# Designing a nanobody against a PepSY domain-containing protein

Target, a PepSY domain-containing protein (possibly just one domain of it): MKKIMMMACALALIGAPVMAQNRNCAPRDAVVERLQSKYAEAVHARGLAANGTMLEVWGSNESGSWTVTITTPQGLTCLVASGQSFEDVEPEPIVNEGDPT

Starting nanobody: QVKLQQSGGGLVQPGGSLRLSCAASESIIRYYDAGWYRQAPGNQRELVATIMPLGRTNYADSVKGRFTISRDNAKNTVYLQMNNLEPGDTAVYYCNLEPLFKTEGEDNYWGQGTQVTVSS

A model of the two together, with the target as the first chain:
Amino acid sequence: MKKIMMMACALALIGAPVMAQNRNCAPRDAVVERLQSKYAEAVHARGLAANGTMLEVWGSNESGSWTVTITTPQGLTCLVASGQSFEDVEPEPIVNEGDPT
Amino acid sequence: QVKLQQSGGGLVQPGGSLRLSCAASESIIRYYDAGWYRQAPGNQRELVATIMPLGRTNYADSVKGRFTISRDNAKNTVYLQMNNLEPGDTAVYYCNLEPLFKTEGEDNYWGQGTQVTVSS
Repeated sequence: MKKIMMMACALALIGAPVMAQNRNCAPRDAVVERLQSKYAEAVHARGLAANGTMLEVWGSNESGSWTVTITTPQGLTCLVASGQSFEDVEPEPIVNEGDPT
Repeated sequence: QVKLQQSGGGLVQPGGSLRLSCAASESIIRYYDAGWYRQAPGNQRELVATIMPLGRTNYADSVKGRFTISRDNAKNTVYLQMNNLEPGDTAVYYCNLEPLFKTEGEDNYWGQGTQVTVSS
């Protein structure tokens, strides 16, 4: 007499890429961890576009480094620019001599 | 598997210059933090310079103004130009590529090391 093993565990693994292949992008938590732990940068400015894309400016007043990120509504954050000589700028009073466009 | 091949070290007098090279076997350096580290006998390995994928550089205070890190993405090569060398710059220099973000299947890569000796 043969006993037939009835446990059929059919796991359909899709061979397509699981994650985006863009190496300048990662889930937001990974980007935040990298910017904070490696570069010691914190968010200094944030803006949300109408399409749900979020722009953030990260900076360090100690090192002067800065990074600009864009986060998609799906939570993918990409580095789009970086540099040195970061400066927090206080808003200047607007002098309206003829409204420039 | 990425391999890093270093070249350009040697013996130089104080005030002299050397250029270190670190060539990657694959076209990946545009996506990695690249760096140069050094280790003198009896000391821990210390950071000398880094360059991130978007081109931002960072330097140890002891080398600012004397050393310049750069990269040539077309040649898959990272460079360290060392000017006004001092005896305190004597060390084994290592290049490093670190993934910008932790992802599965990506590793830190280290070059084999090159000796730089600054001596009169």

The site combines a helical stretch of the target, including Val31, Arg34, Lys38 and Tyr39, with strands carrying Ser65 to Thr67 and Leu79 to Gly83. Loop residues Arg23, Asn24, Glu41 and Gln84 complete it. Numbering is sequential along each chain, not by an antibody scheme.

Every structure and binding effect here is a model's presumably reasonable guess, and none has been measured. Each trial makes swaps in the binder and is compared with the working design, the best up to that point.

## CDR2 and its neighbours

Trial 1. Binder Arg30 has no lasting contact, while Arg56 lies against target Tyr39, pairs with Glu41 and hydrogen-bonds to Trp66, Thr67 and Ser82. What does R30F/R56K do?

Result: Predicted affinity decreases, and the starting design stays. The binder cannot be placed reliably, so the contacts offer no explanation.

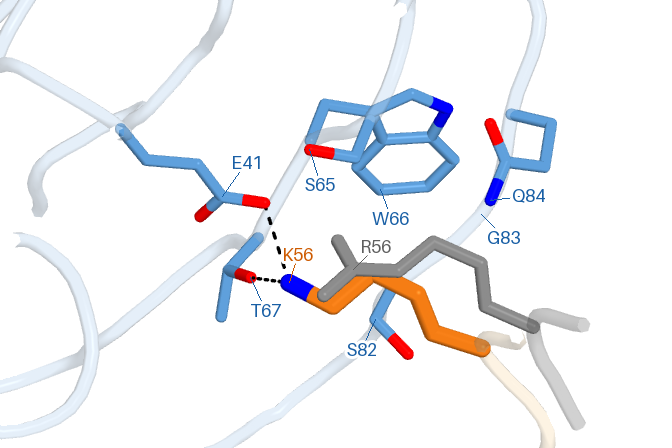
R56K near target Glu41, Thr67 and Ser82, with the old side chain gray, the new one orange and target residues blue. Only one of the repeated predictions is pictured each time, with dashes for its possible hydrogen bonds; the description keeps to bonds found in a majority of the models.

Trial 2. Binder Met52 rests against target Ser82, and Arg56 has the contacts just described. How does M52D/R56K fare?

Result: Predicted affinity increases, and this becomes the working design. Asp52 hydrogen-bonds to target Ser82, while Lys56 keeps the Glu41 salt bridge and bonds to Ser65, Thr67 and the Trp66 backbone. Elsewhere, binder Asp33 lets go of target Tyr39, and binder Glu98 of target Arg34. Both trials contain Lys56, so their difference probably lies in the accompanying swap.

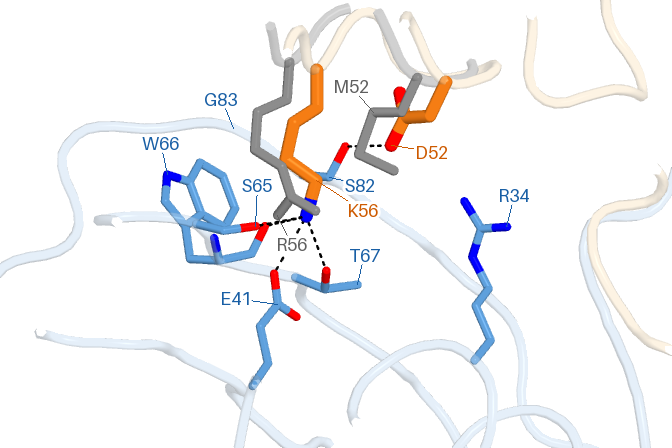
R56K and M52D with target Glu41, Ser65, Thr67 and Ser82.

Trial 3. Binder Tyr31 now grazes target Gln21, while Phe101 nestles among target Asn24, Ala26, Ala30, Val31, Arg34 and Leu79. What follows from Y31Q/F101M?

Result: Computed binding drops sharply, with no trustworthy pose. Flexible methionine may fill this largely nonpolar pocket less well than a ring, though Gln31 could also be responsible.

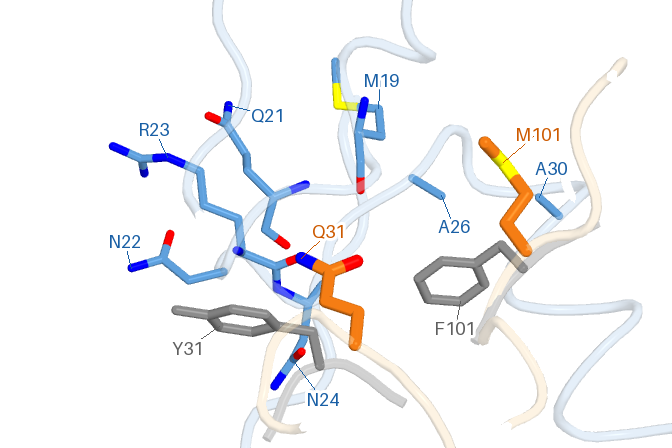
F101M and Y31Q overlaid on the earlier pose, near target Gln21, Asn24 and Ala26.

Trial 4. Binder Tyr31 only brushes target Gln21, and Thr57 bonds through its backbone to target Gln84. What about Y31R/T57H?

Result: This is expected to be a stronger binder, and both swaps are carried forward. Arg31 just reaches target Asn24, His57 keeps the backbone bond, and the backbone of binder Arg30 gains a bond to Asn24. CDR1 may be better seated, but neither swap can take the credit alone.

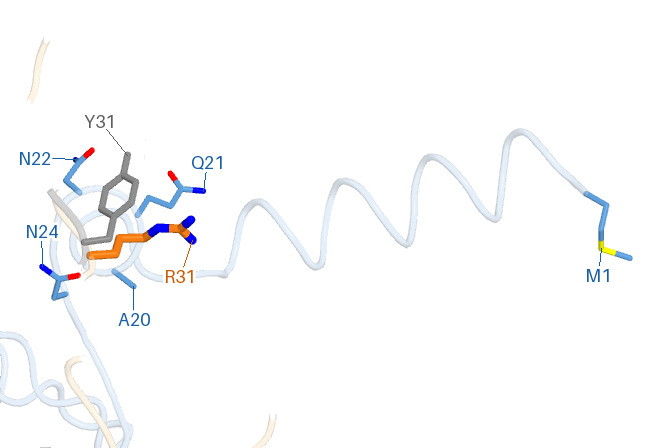
Y31R beside target Gln21, Asn22 and Asn24.

Trial 5. Binder Lys56 pairs with target Glu41 amid several hydrogen bonds, and binder Glu98 pairs with target Lys38. Where does K56R/E98F lead?

Result: Predicted affinity is much lower. Arg56 still reaches target Glu41, but Phe98 finds no stable partner and binder His57 loses its bond to target Gln84. Since arginine served at 56 in the starting design, the missing Lys38 salt bridge is a plausible cause.

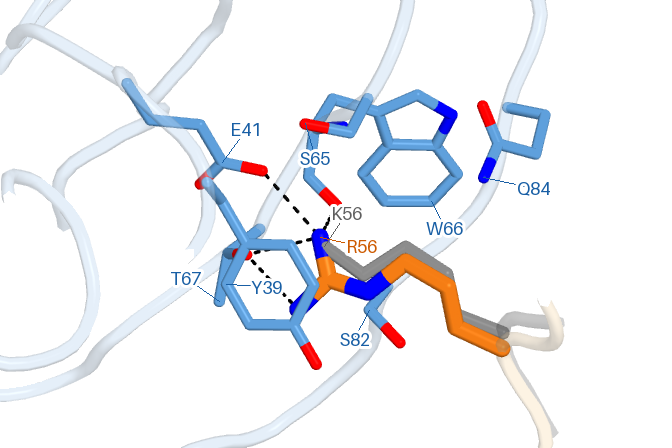
K56R among target Tyr39, Glu41, Trp66 and Thr67.

## The helix and the strand surface

Trial 6. Binder Glu98 holds target Lys38, and Phe101 fills the pocket between target Ala26, Val31 and Leu79. What happens with E98P/F101Y?

Result: Computed binding goes far down. Pro98 makes no lasting contact, and Tyr101 bonds to the target's Asn24 backbone but leaves Cys25 and Leu79. Losing the acid again may matter, as may proline's rigidity or the hydroxyl's effect on the ring's fit.

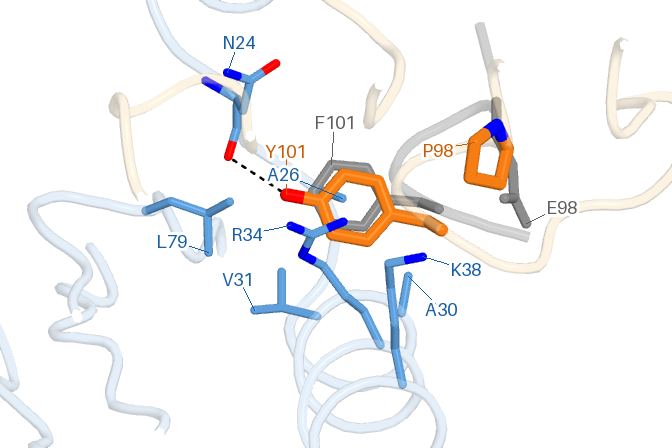
F101Y and E98P with target Asn24, Val31, Lys38 and Leu79.

Trial 7. Binder Asp33 forms salt bridges with target Arg34 and Lys38, both of the helix, and binder Pro53 skims target Asn24 and Arg34. How does D33K/P53S compare?

Result: The pair is expected to reduce affinity greatly, and the pose is uncertain. Lysine would face two positive charges, making repulsion a likely contributor.

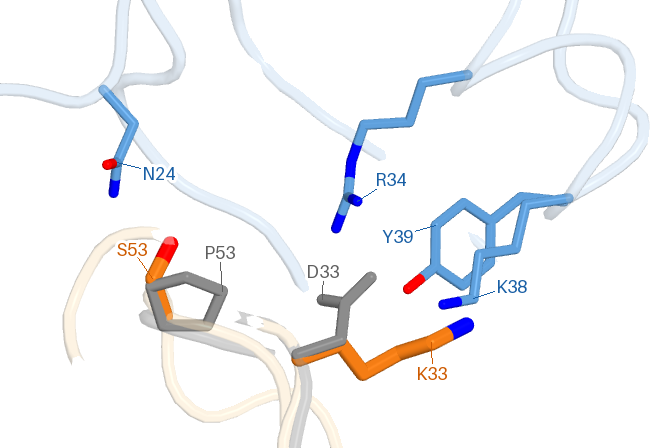
P53S and D33K superimposed on the earlier pose, with target Asn24, Arg34 and Lys38.

Trial 8. Binder Arg31 lightly touches target Asn24, while Leu54 covers the target strand from Leu79 to Ser82. What is the effect of R31I/L54E?

Result: Predicted affinity falls steeply, and no dependable complex emerges. Burying glutamate against a mostly nonpolar strand would probably cost favorable contacts with water, although Ile31 may share the blame.

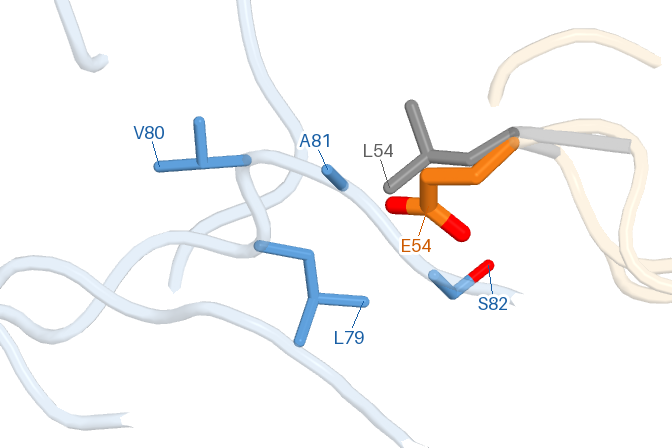
L54E laid onto the earlier pose, against target Leu79, Val80, Ala81 and Ser82.

## CDR1 and the pocket beside Asn24

Trial 9. Binder Arg31 sits at the edge of target Asn24, and Phe101 occupies the adjoining pocket. What comes of R31Q/F101W?

Result: This is expected to be a much weaker binder. Trp101 keeps the pocket contacts and bonds to the target's Arg23 backbone, while Gln31 leans on Arg23. Binder Arg30 loses its bond to target Asn24, which may matter, but the contacts poorly explain so large a fall.

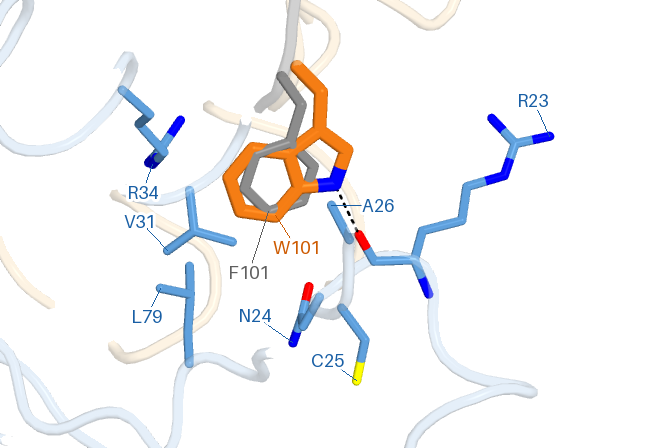
F101W among target Arg23, Asn24, Val31 and Leu79.

Trial 10. Binder Arg30 uses its backbone to bond to target Asn24, and binder Asn58 hydrogen-bonds to target Gln84. What does R30K/N58V bring?

Result: Predicted affinity is essentially unchanged, and the working design stays. Lys30 preserves the backbone bond, while Val58 trades target Gln84 for contact with Tyr39. Both positions seem to allow some variation.

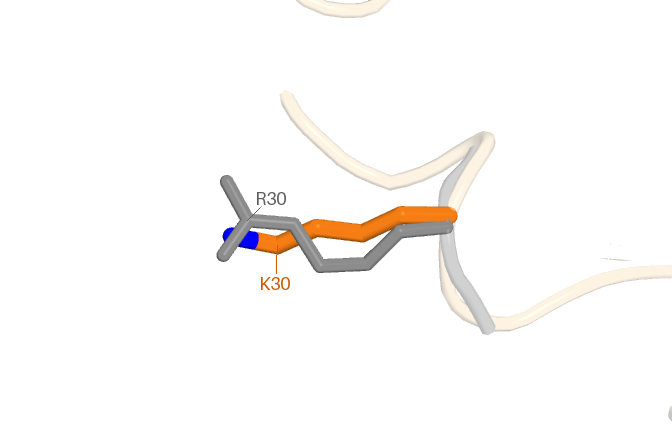
R30K, with no target residue near enough to be drawn.

Trial 11. Binder Ile28 has no regular partner, and Phe101 contacts the pocket from target Asn24 to Leu79. How does I28E/F101W turn out?

Result: Computed binding goes up, giving a new working design. Trp101 covers nearly the same residues, and Glu28 stays clear of the target. Binder Arg31 now hydrogen-bonds to target Asn24 and the backbones of Gln21 and Arg23. Tryptophan can therefore fit, and trial 9 may have suffered from losing Arg31, although an indirect benefit from Glu28 remains possible.

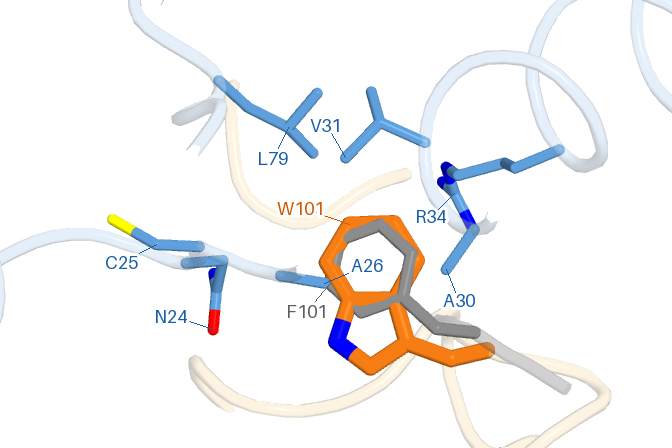
F101W surrounded by target Asn24, Ala26, Val31, Arg34 and Leu79.

Trial 12. Binder Arg31 bonds to target Gln21, Arg23 and Asn24, while binder Thr103 grazes target Ala30. What about R31F/T103A?

Result: Predicted affinity decreases markedly, and the binder's placement is doubtful. Phenylalanine cannot donate arginine's hydrogen bonds, which seems more consequential than trimming Thr103.

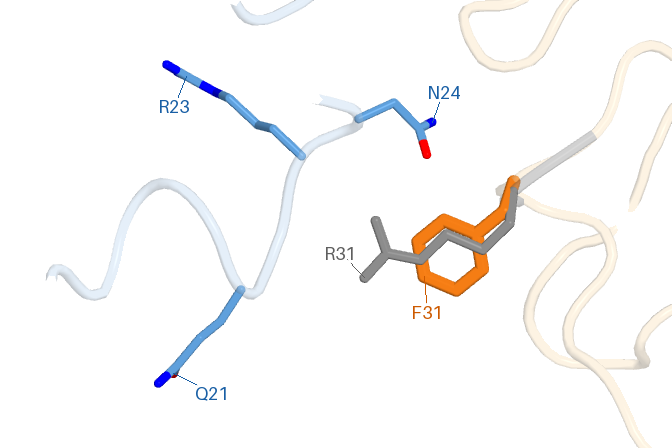
R31F overlaid on the earlier pose, beside target Gln21, Arg23 and Asn24.

## The Glu41 site and the surrounding loops

Trial 13. Binder Lys56 engages target Glu41, Ser65, Trp66 and Thr67. Binder Leu100 touches target Asn24 and Arg34, bonding to the latter through its backbone. What does K56L/L100W do?

Result: Predicted affinity is far lower, without a credible pose. Leucine offers this polar site neither charge nor side-chain hydrogen bonds, and Trp100 might crowd its neighbours.

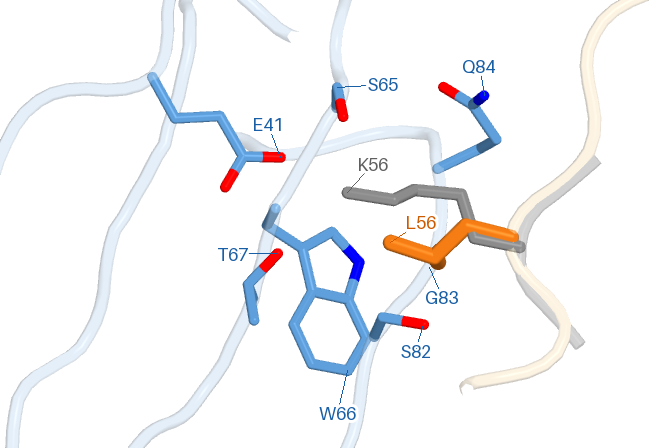
K56L placed on the earlier pose, near target Glu41, Ser65 and Thr67.

Trial 14. Binder Lys56 pairs with target Glu41, and Trp101 lies against target Val31 and Leu79. How does K56Y/W101Y fare?

Result: A large drop in computed binding comes with an unreliable pose. Tyr56 cannot form the salt bridge, and Tyr101 also accompanied a loss in trial 6, so either could contribute.

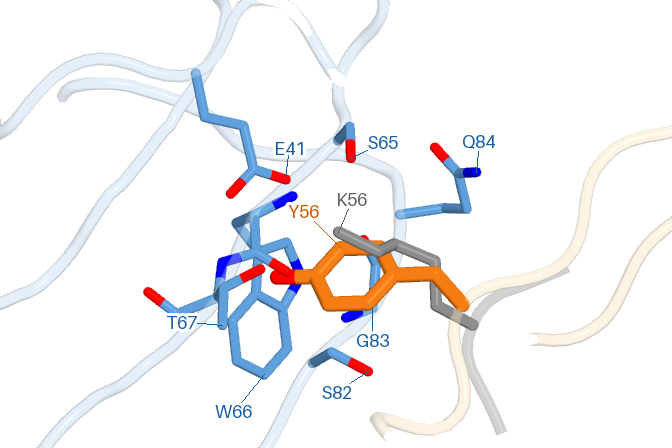
K56Y superimposed on the earlier pose, with target Glu41, Trp66 and Ser82.

Trial 15. Binder Leu54 and Trp101 both touch target Leu79, one along the strand and one in the pocket. What follows from L54S/W101S?

Result: The variant is expected to be a far weaker binder, and its position is unresolved. Two small polar side chains probably leave both nonpolar surfaces uncovered.

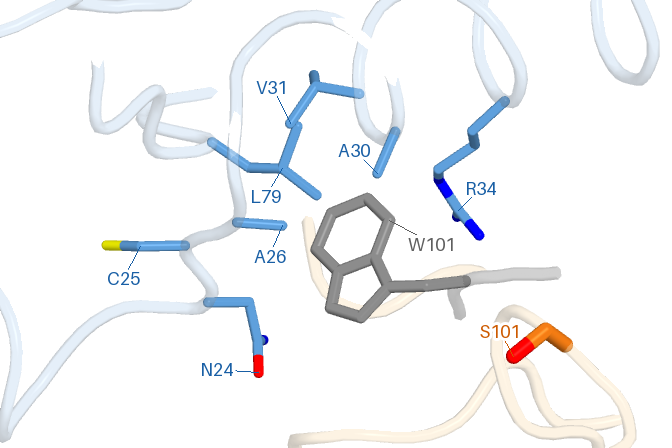
W101S laid onto the earlier pose, among target Ala26, Val31 and Leu79.

Trial 16. Binder Arg31 bonds to target Gln21, Arg23 and Asn24, and binder Asp52 to target Ser82. Where does R31H/D52W lead?

Result: Computed binding goes down substantially. His31 merely rests on target Arg23, and Trp52 on Tyr39. Binder Arg30, Lys56 and Asn58 also lose hydrogen bonds, which new contacts from Asp33, His57 and Glu98 apparently fail to offset. Tryptophan's bulk may be displacing CDR2.

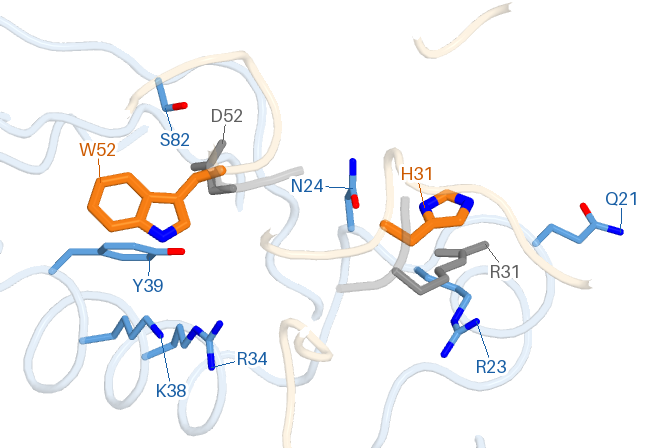
D52W and R31H with target Arg23, Asn24, Tyr39 and Ser82.

Trial 17. Binder Leu100 lies against target Asn24 and Arg34, and Thr103 brushes target Ala30. What happens with L100G/T103A?

Result: Predicted affinity decreases greatly, and the pose cannot be trusted. Glycine removes contact surface and may loosen the loop carrying Trp101. Ala103, present in both this trial and trial 12, is not cleared either.

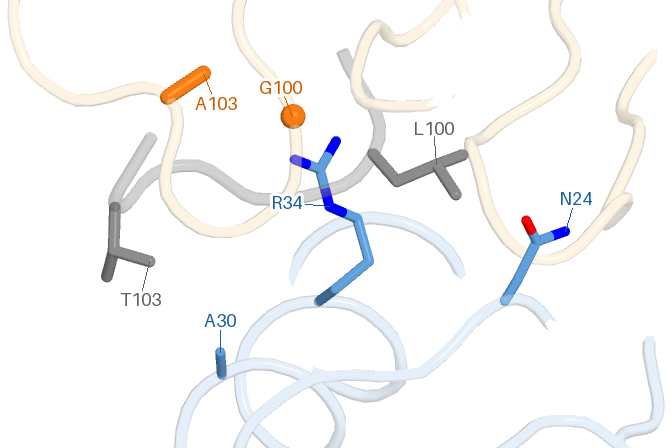
L100G and T103A near target Asn24, Ala30 and Arg34.

Trial 18. Binder Arg31 bonds to the target around Asn24, and Lys56 pairs with target Glu41. How does R31P/K56D compare?

Result: These swaps are expected to reduce affinity severely, and no convincing arrangement is found. Proline cannot supply arginine's bonds, and Asp56 would probably repel target Glu41.

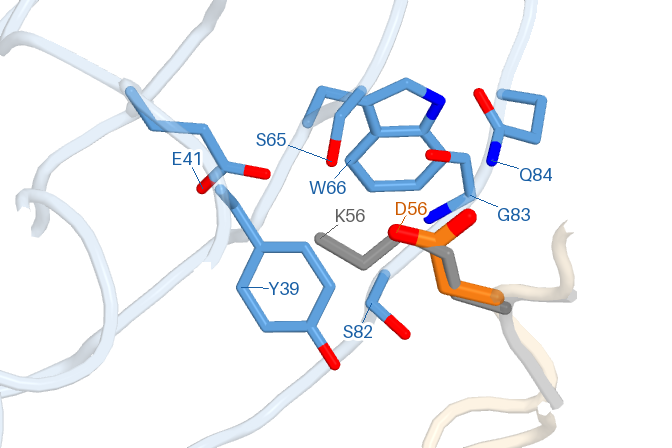
K56D overlaid on the earlier pose, with target Tyr39, Glu41 and Ser65.

Trial 19. Binder Arg30 bonds through its backbone to target Asn24, and Pro53 just meets target Asn24 and Arg34. What is the effect of R30Y/P53T?

Result: Predicted affinity is much lower, with the pose in doubt. The old contacts explain little. Proline may shape CDR2, or a ring at 30 may be unwelcome, as trial 1 also suggests.

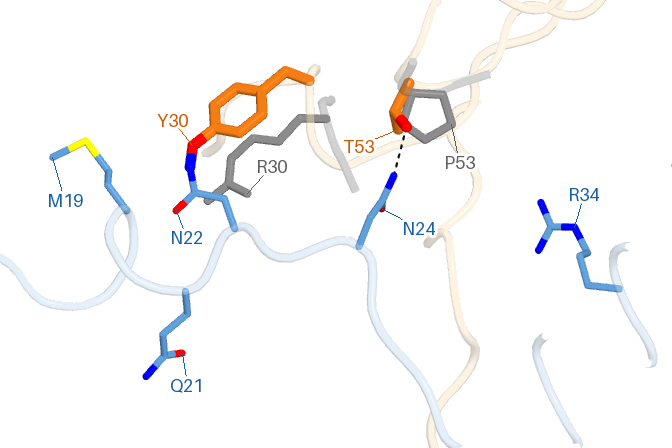
R30Y and P53T near target Gln21, Asn24 and Arg34.

## What this target wants

The best design comes from trial 11 and carries I28E/Y31R/M52D/R56K/T57H/F101W. Its modelled interface is confident, and its predicted affinity is far higher than at the start.

Final nanobody: QVKLQQSGGGLVQPGGSLRLSCAASESEIRRYDAGWYRQAPGNQRELVATIDPLGKHNYADSVKGRFTISRDNAKNTVYLQMNNLEPGDTAVYYCNLEPLWKTEGEDNYWGQGTQVTVSS

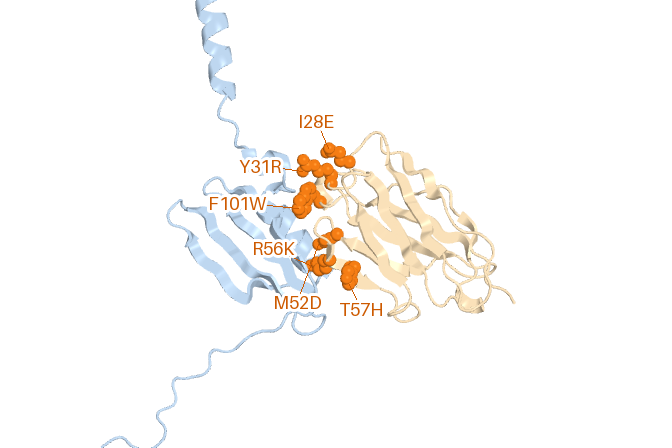
The final complex, with the target pale blue, the binder pale orange and side chains that differ from the start as orange spheres.

The predictions favor complementary charges: binder Lys56 facing target Glu41, Asp33 facing target Arg34 and Lys38, and Glu98 facing target Lys38. Binder Lys102 also pairs with target Glu33, though it was never varied.

They favor nonpolar bulk alongside those charges, with binder Leu54 on the target's Leu79 strand, Leu100 against target Arg34, and tryptophan or phenylalanine at 101 in the pocket by target Val31. Hydrogen bonds complete the fit, from binder Arg31 to the target around Asn24 and from Asp52 to target Ser82.

Because swaps came in pairs, each preference is an inference. The predictions argue against neutral or acidic residues at binder position 56, removing the acids at 33 and 98, polar residues at 54, and smaller residues or tyrosine at 101. They also discourage rings at 30, great bulk at 52, and replacing Arg31, Pro53 or Leu100.